A valine sits on a helix of the target, an ArsC family transcriptional regulator, about a turn away from an aspartate and a glutamate. The nanobody here is modelled against this mix of oily and acidic surface. All structures and outcomes below are computed, with variants ranked by their predicted interfaces and nothing measured.

The target: MLKFYGIKNCNSVKKAMDYLNSKQIEFEFLDIKKLDEETLDFWLSKRSVLELVNTAGMSARKLGLNKEKLQNLSQDEIKVMILQNPTLIKRPLIVKDDEVFIAKEYESF

The starting nanobody: QLQLVESGGGLVQAGGSMRLSCAASRNVENYVVGWHRQAPGKQRELVAKILEHRIRYADSVKGRFTISRDNTKNTVYLQMNSLKVEDTAVYYCAARQLLEEDYYWGQGTQVTVSS

Backbone model:
Amino acid sequence: MLKFYGIKNCNSVKKAMDYLNSKQIEFEFLDIKKLDEETLDFWLSKRSVLELVNTAGMSARKLGLNKEKLQNLSQDEIKVMILQNPTLIKRPLIVKDDEVFIAKEYESF
Amino acid sequence: QLQLVESGGGLVQAGGSMRLSCAASRNVENYVVGWHRQAPGKQRELVAKILEHRIRYADSVKGRFTISRDNTKNTVYLQMNSLKVEDTAVYYCAARQLLEEDYYWGQGTQVTVSS
């Protein structure tokens, strides 16, 4: 069963759920705002922080975060930043077959 | 403006212990806070740092030094045990917010370890 991380009332998340439902693909919806360190460690083992973080969104703008600053953070700093601000993660994030898919990548399912 | 004031330094015999304190003028819970030291004729080096509950030590002090914090007092501590003559230095407290490059520094406190 797929794990689907997102925020309800998000248009990109709704489109992804509609797509999966149209393909009769079952998934467990998980609130990304409740992200824990074990889950984040798994995501970072599969994808780089540059792939996972939306540096162009509102969350990044509020923090003054850009790609250069992101590249200069240590692993400890990255984890603290993301766990305090889980909306920095591109949505939806989907775990399928122990792999991590982000944004529109679900369209290949 | 964040102000940092170190205290607790002085003279101690080798093998002894000493505890340094870094009092911050405001809450530093979300800062990277650390101790650095500079021995005569050497470059300043990181000794220990703390971010939330995540702690890192320089290899030369692992097992001998312990960094901790008390957020109710806006204070970060460095407990130094099994002191060696080579630990003799001026110890500085430094703090930086996560996404900022600039550190705030204290004035430093002298630690002298005699044989």

Numbering runs sequentially along each chain, with no antibody scheme, and every swap is in the binder.

## R56->Y

R56, in the binder's CDR2 loop, forms a salt bridge with the target's D76, so how does tyrosine compare? The variant ranks lower and has no reliable pose. Tyrosine is neutral, and the lost charge pairing is the likely cost.

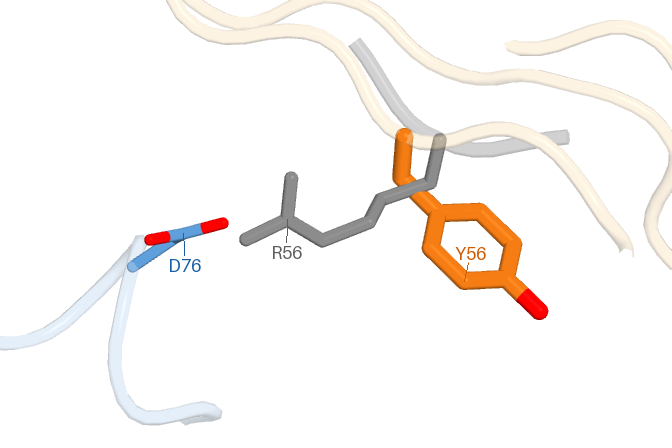
R56->Y beside D76, with the old side chain gray, the new one orange and the target's residues blue. Here and below, any dashes link polar atoms that lie close in one sampled model; the discussion ignores those that don't recur across predictions.

## R96->K

Can lysine stand in for R96, which reaches from CDR3 to make a salt bridge with the target's E77? The modelled interface deteriorates sharply, and the binder's placement becomes uncertain. Since the charge is retained, arginine's reach or its forked hydrogen-bonding tip probably matters.

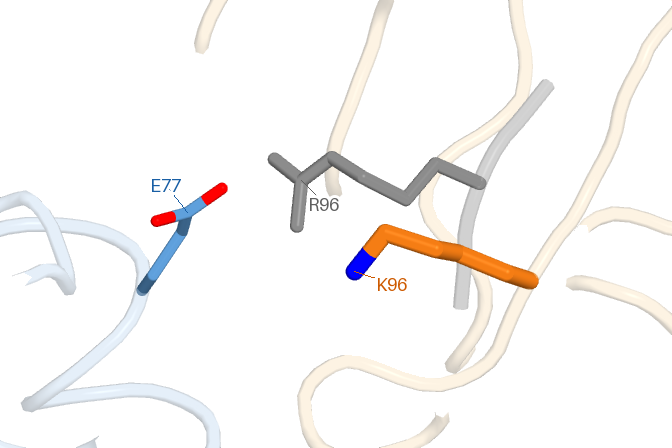
R96->K beside the target's E77.

## R54->Y

R54 in CDR2 makes a salt bridge with the target's E37 and rests against D76 and V80. What happens with tyrosine? This variant ranks higher and becomes the working design. Y54 hydrogen-bonds to E37 and lies against E37, D76, K79 and V80, suggesting that broad ring packing is worth more here than charge.

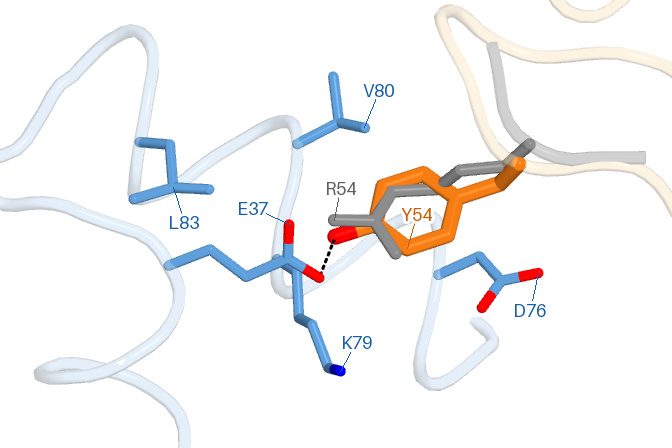
R54->Y among the target's E37, D76, K79 and V80.

## E52->Q and L98->I

E52 in CDR2 touches the target's V80 and hydrogen-bonds to Q84, while L98 in CDR3 contacts E77 and M81. How do glutamine and isoleucine fare? The modelled interface improves, and both swaps carry forward. Q52 keeps only V80, and I98 meets L73, E77 and V80. Shedding a negative charge near an acidic surface may help, as may the shifted packing, but neither swap is tested alone.

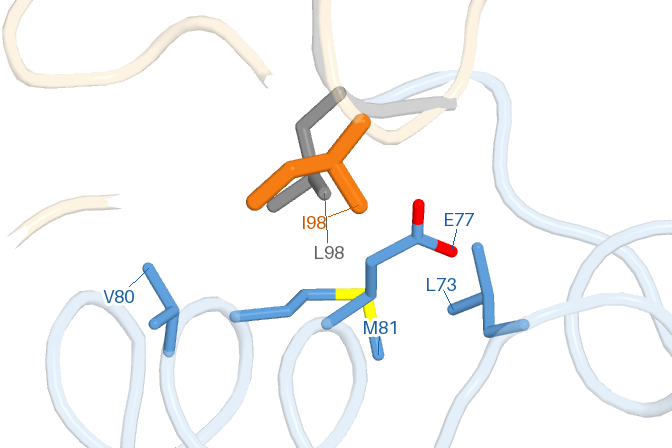
L98->I among the target's L73, E77, V80 and M81.

## I98->Y

What if I98, lying against the target's L73, E77 and V80, becomes tyrosine? The result ranks higher and takes over as the working design. Y98 covers E77, V80 and M81 and hydrogen-bonds to Q84. Next door, the binder's L99 leaves the target's L65 but gains a backbone hydrogen bond to K69. A ring with a polar tip seems to suit this partly oily, partly polar patch.

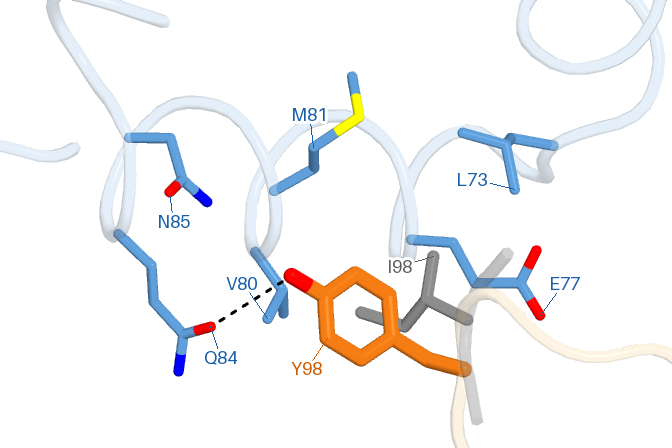
I98->Y among the target's E77, V80, M81 and Q84.

## L51->A and L99->W

L51 in CDR2 contacts the target's E77 and V80, and L99 in CDR3 nestles among L63, L73 and M81. What comes of shrinking the first and enlarging the second? The pair ranks far lower, with no dependable pose. Alanine may leave a gap, tryptophan may crowd its neighbors, or both.

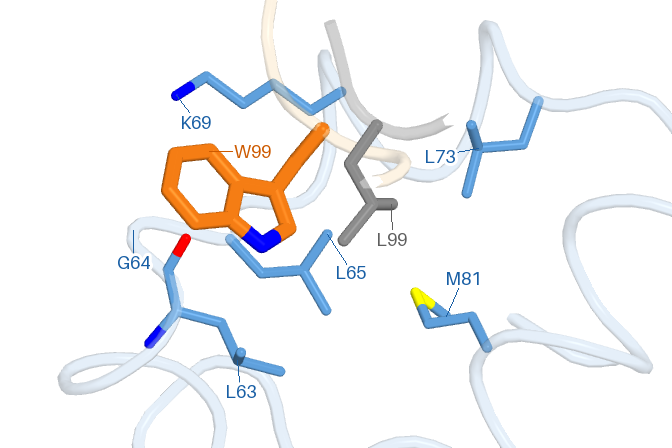
L99->W among the target's L63, K69, L73 and M81.

## L99->V

How does valine handle L99's place among the target's L63, L73 and M81, beside its backbone bond to K69? The modelled interface deteriorates greatly. V99 only grazes those residues, so it appears too short to fill the space.

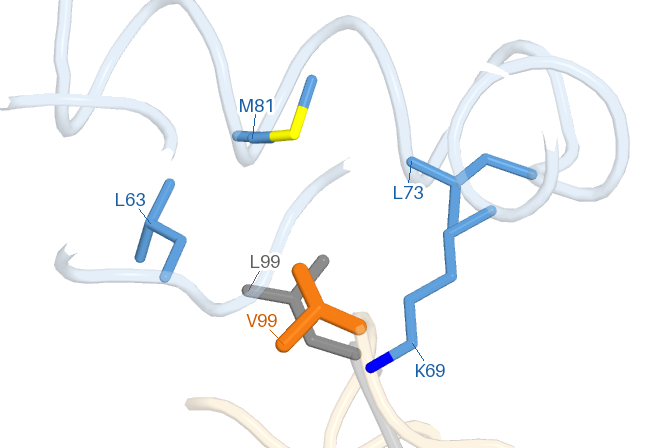
L99->V among the target's L63, K69, L73 and M81.

## H53->Y

H53 in CDR2 hydrogen-bonds to the target's E37, so what does a larger ring do? Tyrosine ranks lower. Y53 also bonds to E37, and the contacts leave the drop unexplained.

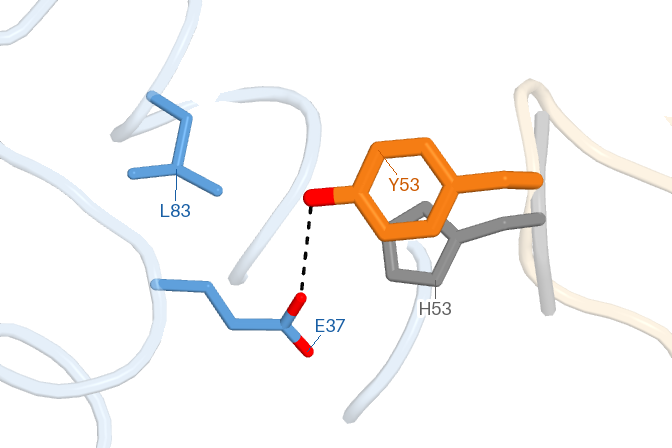
H53->Y near the target's E37 and L83.

## V32->K

V32 in CDR1 just brushes the target's E77. What does lysine bring? The variant ranks far lower, even though K32 forms a salt bridge with E77. The binder's L99 loses its backbone bond to K69, hinting that fitting the longer side chain disturbs CDR3.

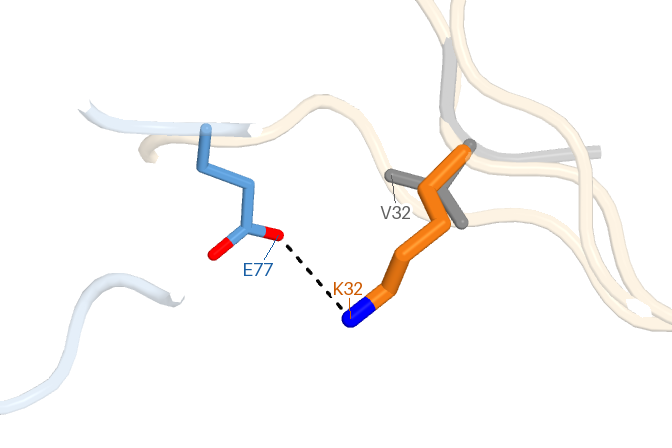
V32->K beside the target's E77.

## Y54->R and Y98->I

Y54 and Y98 lie against the target's V80 and its neighbors, hydrogen-bonding to E37 and Q84 respectively. What if both revert to their previous residues? The modelled interface deteriorates steeply. R54 regains the E37 salt bridge but loses K79, I98 trades M81 and Q84 for L73, and L99 exchanges its K69 bond for contact with L65. Either missing ring could contribute.

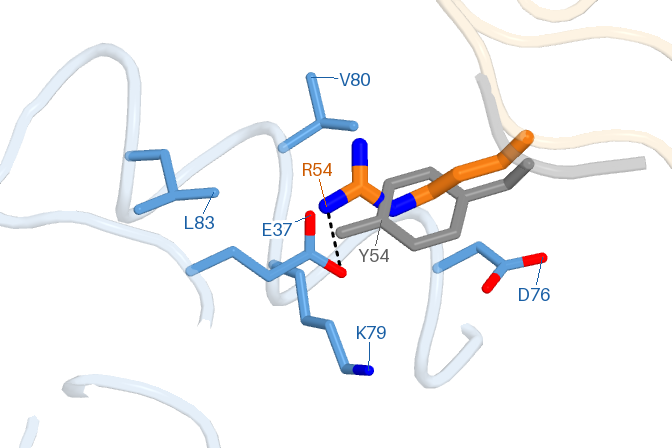
Y54->R among the target's E37, D76, K79 and V80.

## L51->I and Y54->F

L51 touches the target's E77 and V80, and Y54 hydrogen-bonds to E37. How do close chemical relatives compare? Together they rank lower. I51 keeps only V80, while F54 retains the ring's packing without the hydrogen bond. L99 also loses its K69 bond and M81 contact, so the cost may be spread across the interface.

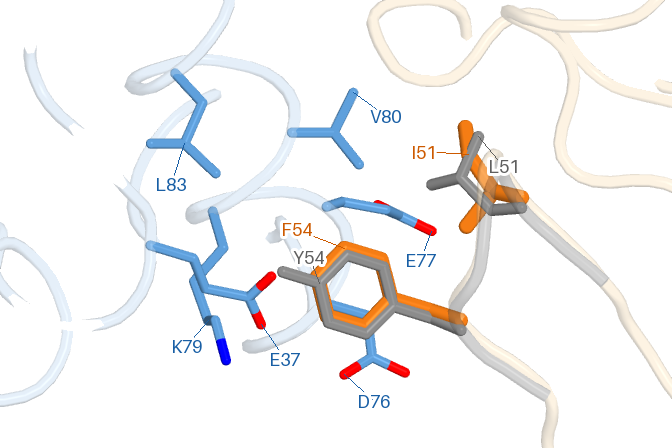
Y54->F and L51->I among the target's E37, E77, K79 and V80.

## N30->H and R56->N

N30 in CDR1 hydrogen-bonds to the target's Q84, and R56 pairs with D76. Where do histidine and asparagine leave the design? It ranks far lower. H30 still bonds to Q84, whereas N56 offers D76 only a neutral hydrogen bond. The missing salt bridge is a plausible cause, though H30 may share the blame.

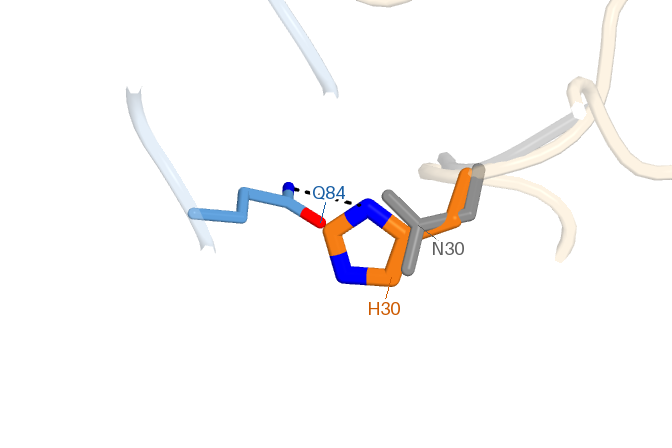
N30->H beside the target's Q84.

## R96->E

What follows from reversing the charge of R96, the partner of the target's E77? The modelled interface deteriorates severely, and no convincing pose emerges. Glutamate would presumably repel the residue that arginine attracts.

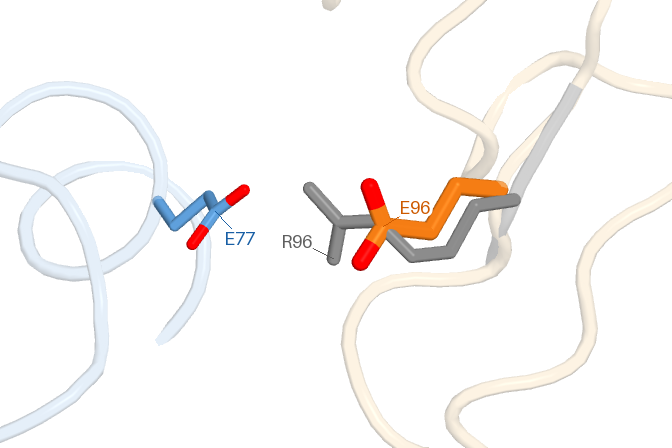
R96->E beside the target's E77, with the variant laid onto the working design's pose.

## Y54->R

Y54 spans the target's E37, D76, K79 and V80. How does arginine fare there with Y98 left in place? This swap alone ranks far lower and cannot be placed reliably. That supports the idea that tyrosine's packing and hydrogen bond matter in their own right.

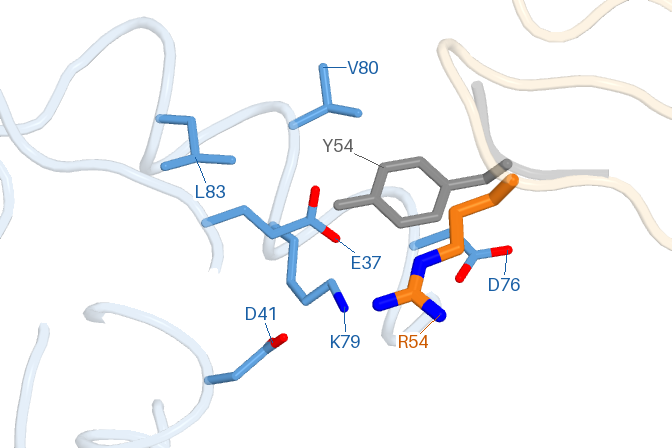
Y54->R near the target's E37, D76, K79 and V80, overlaid on the working design's pose.

## V32->E and L99->R

V32 skims the target's E77, and L99 sits among L63, L73 and M81. What if both become charged? The variant ranks far lower, its pose unresolved. Likely strains are an acid facing E77 and a charge entering an oily patch, though their effects cannot be separated.

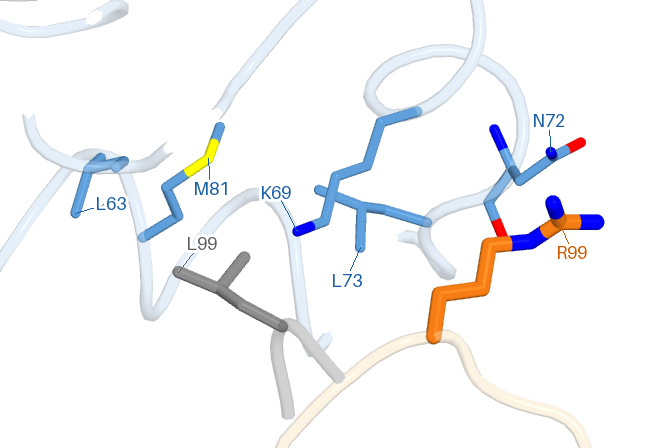
L99->R near the target's L63, K69, L73 and M81, overlaid on the working design's pose.

## L99->K

Can lysine's long carbon chain take over L99's contacts with the target's L63, L73 and M81? The modelled interface deteriorates sharply. K99 makes only glancing contact with L63 and L73, probably because its charged tip is ill suited to hydrophobic surroundings near the target's K69.

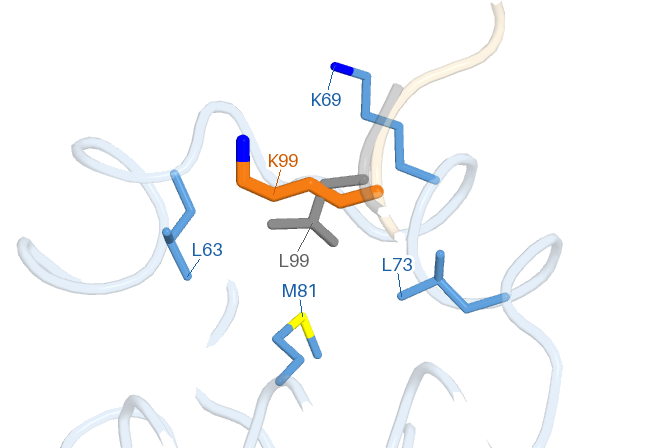
L99->K among the target's L63, K69, L73 and M81.

## R56->T

What does threonine do in place of R56 and its salt bridge to the target's D76? It ranks lower. T56 scarcely reaches D76, and a new backbone hydrogen bond from L99 to the target's E77 apparently fails to compensate.

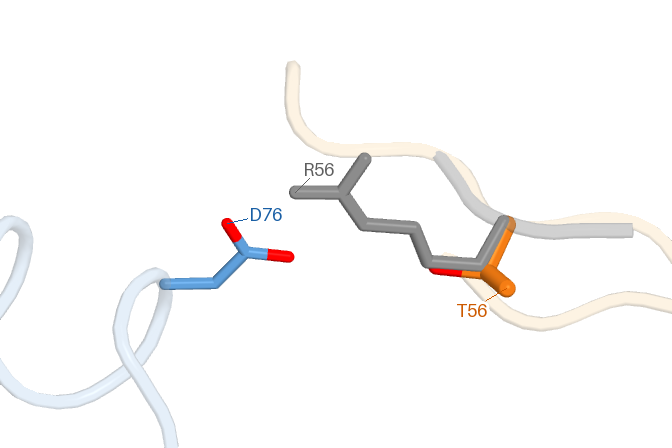
R56->T beside the target's D76.

## What this target wants

The best design carries E52->Q, R54->Y and L98->Y. It ranks far higher than the start, and its interface is predicted with confidence.

Its sequence: QLQLVESGGGLVQAGGSMRLSCAASRNVENYVVGWHRQAPGKQRELVAKILQHYIRYADSVKGRFTISRDNTKNTVYLQMNSLKVEDTAVYYCAARQYLEEDYYWGQGTQVTVSS

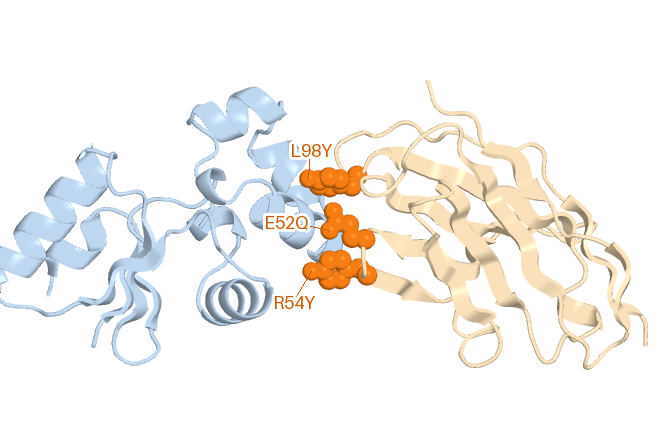
The final complex, with the target pale blue, the binder pale orange and side chains that differ from the start as orange spheres.

The predictions favor tyrosines at binder positions 54 and 98, where rings cover the helix around the target's V80 and add hydrogen bonds to E37 and Q84. They favor arginines at 56 and 96 to pair with D76 and E77, and even lysine falls well short at 96. At 99 they favor leucine, which fits among the target's L63, L73 and M81 while its backbone bonds to K69. Around this core, the binder's L51 and Q52 rest on V80, and N30 and H53 hydrogen-bond to Q84 and E37.

The models disfavor replacing either arginine, shortening or charging position 99, and putting tyrosine at 53. They also caution against matching every target acid with another positive charge: K32 and R54 can each form a salt bridge, yet both rank below the neutral residue at the same position.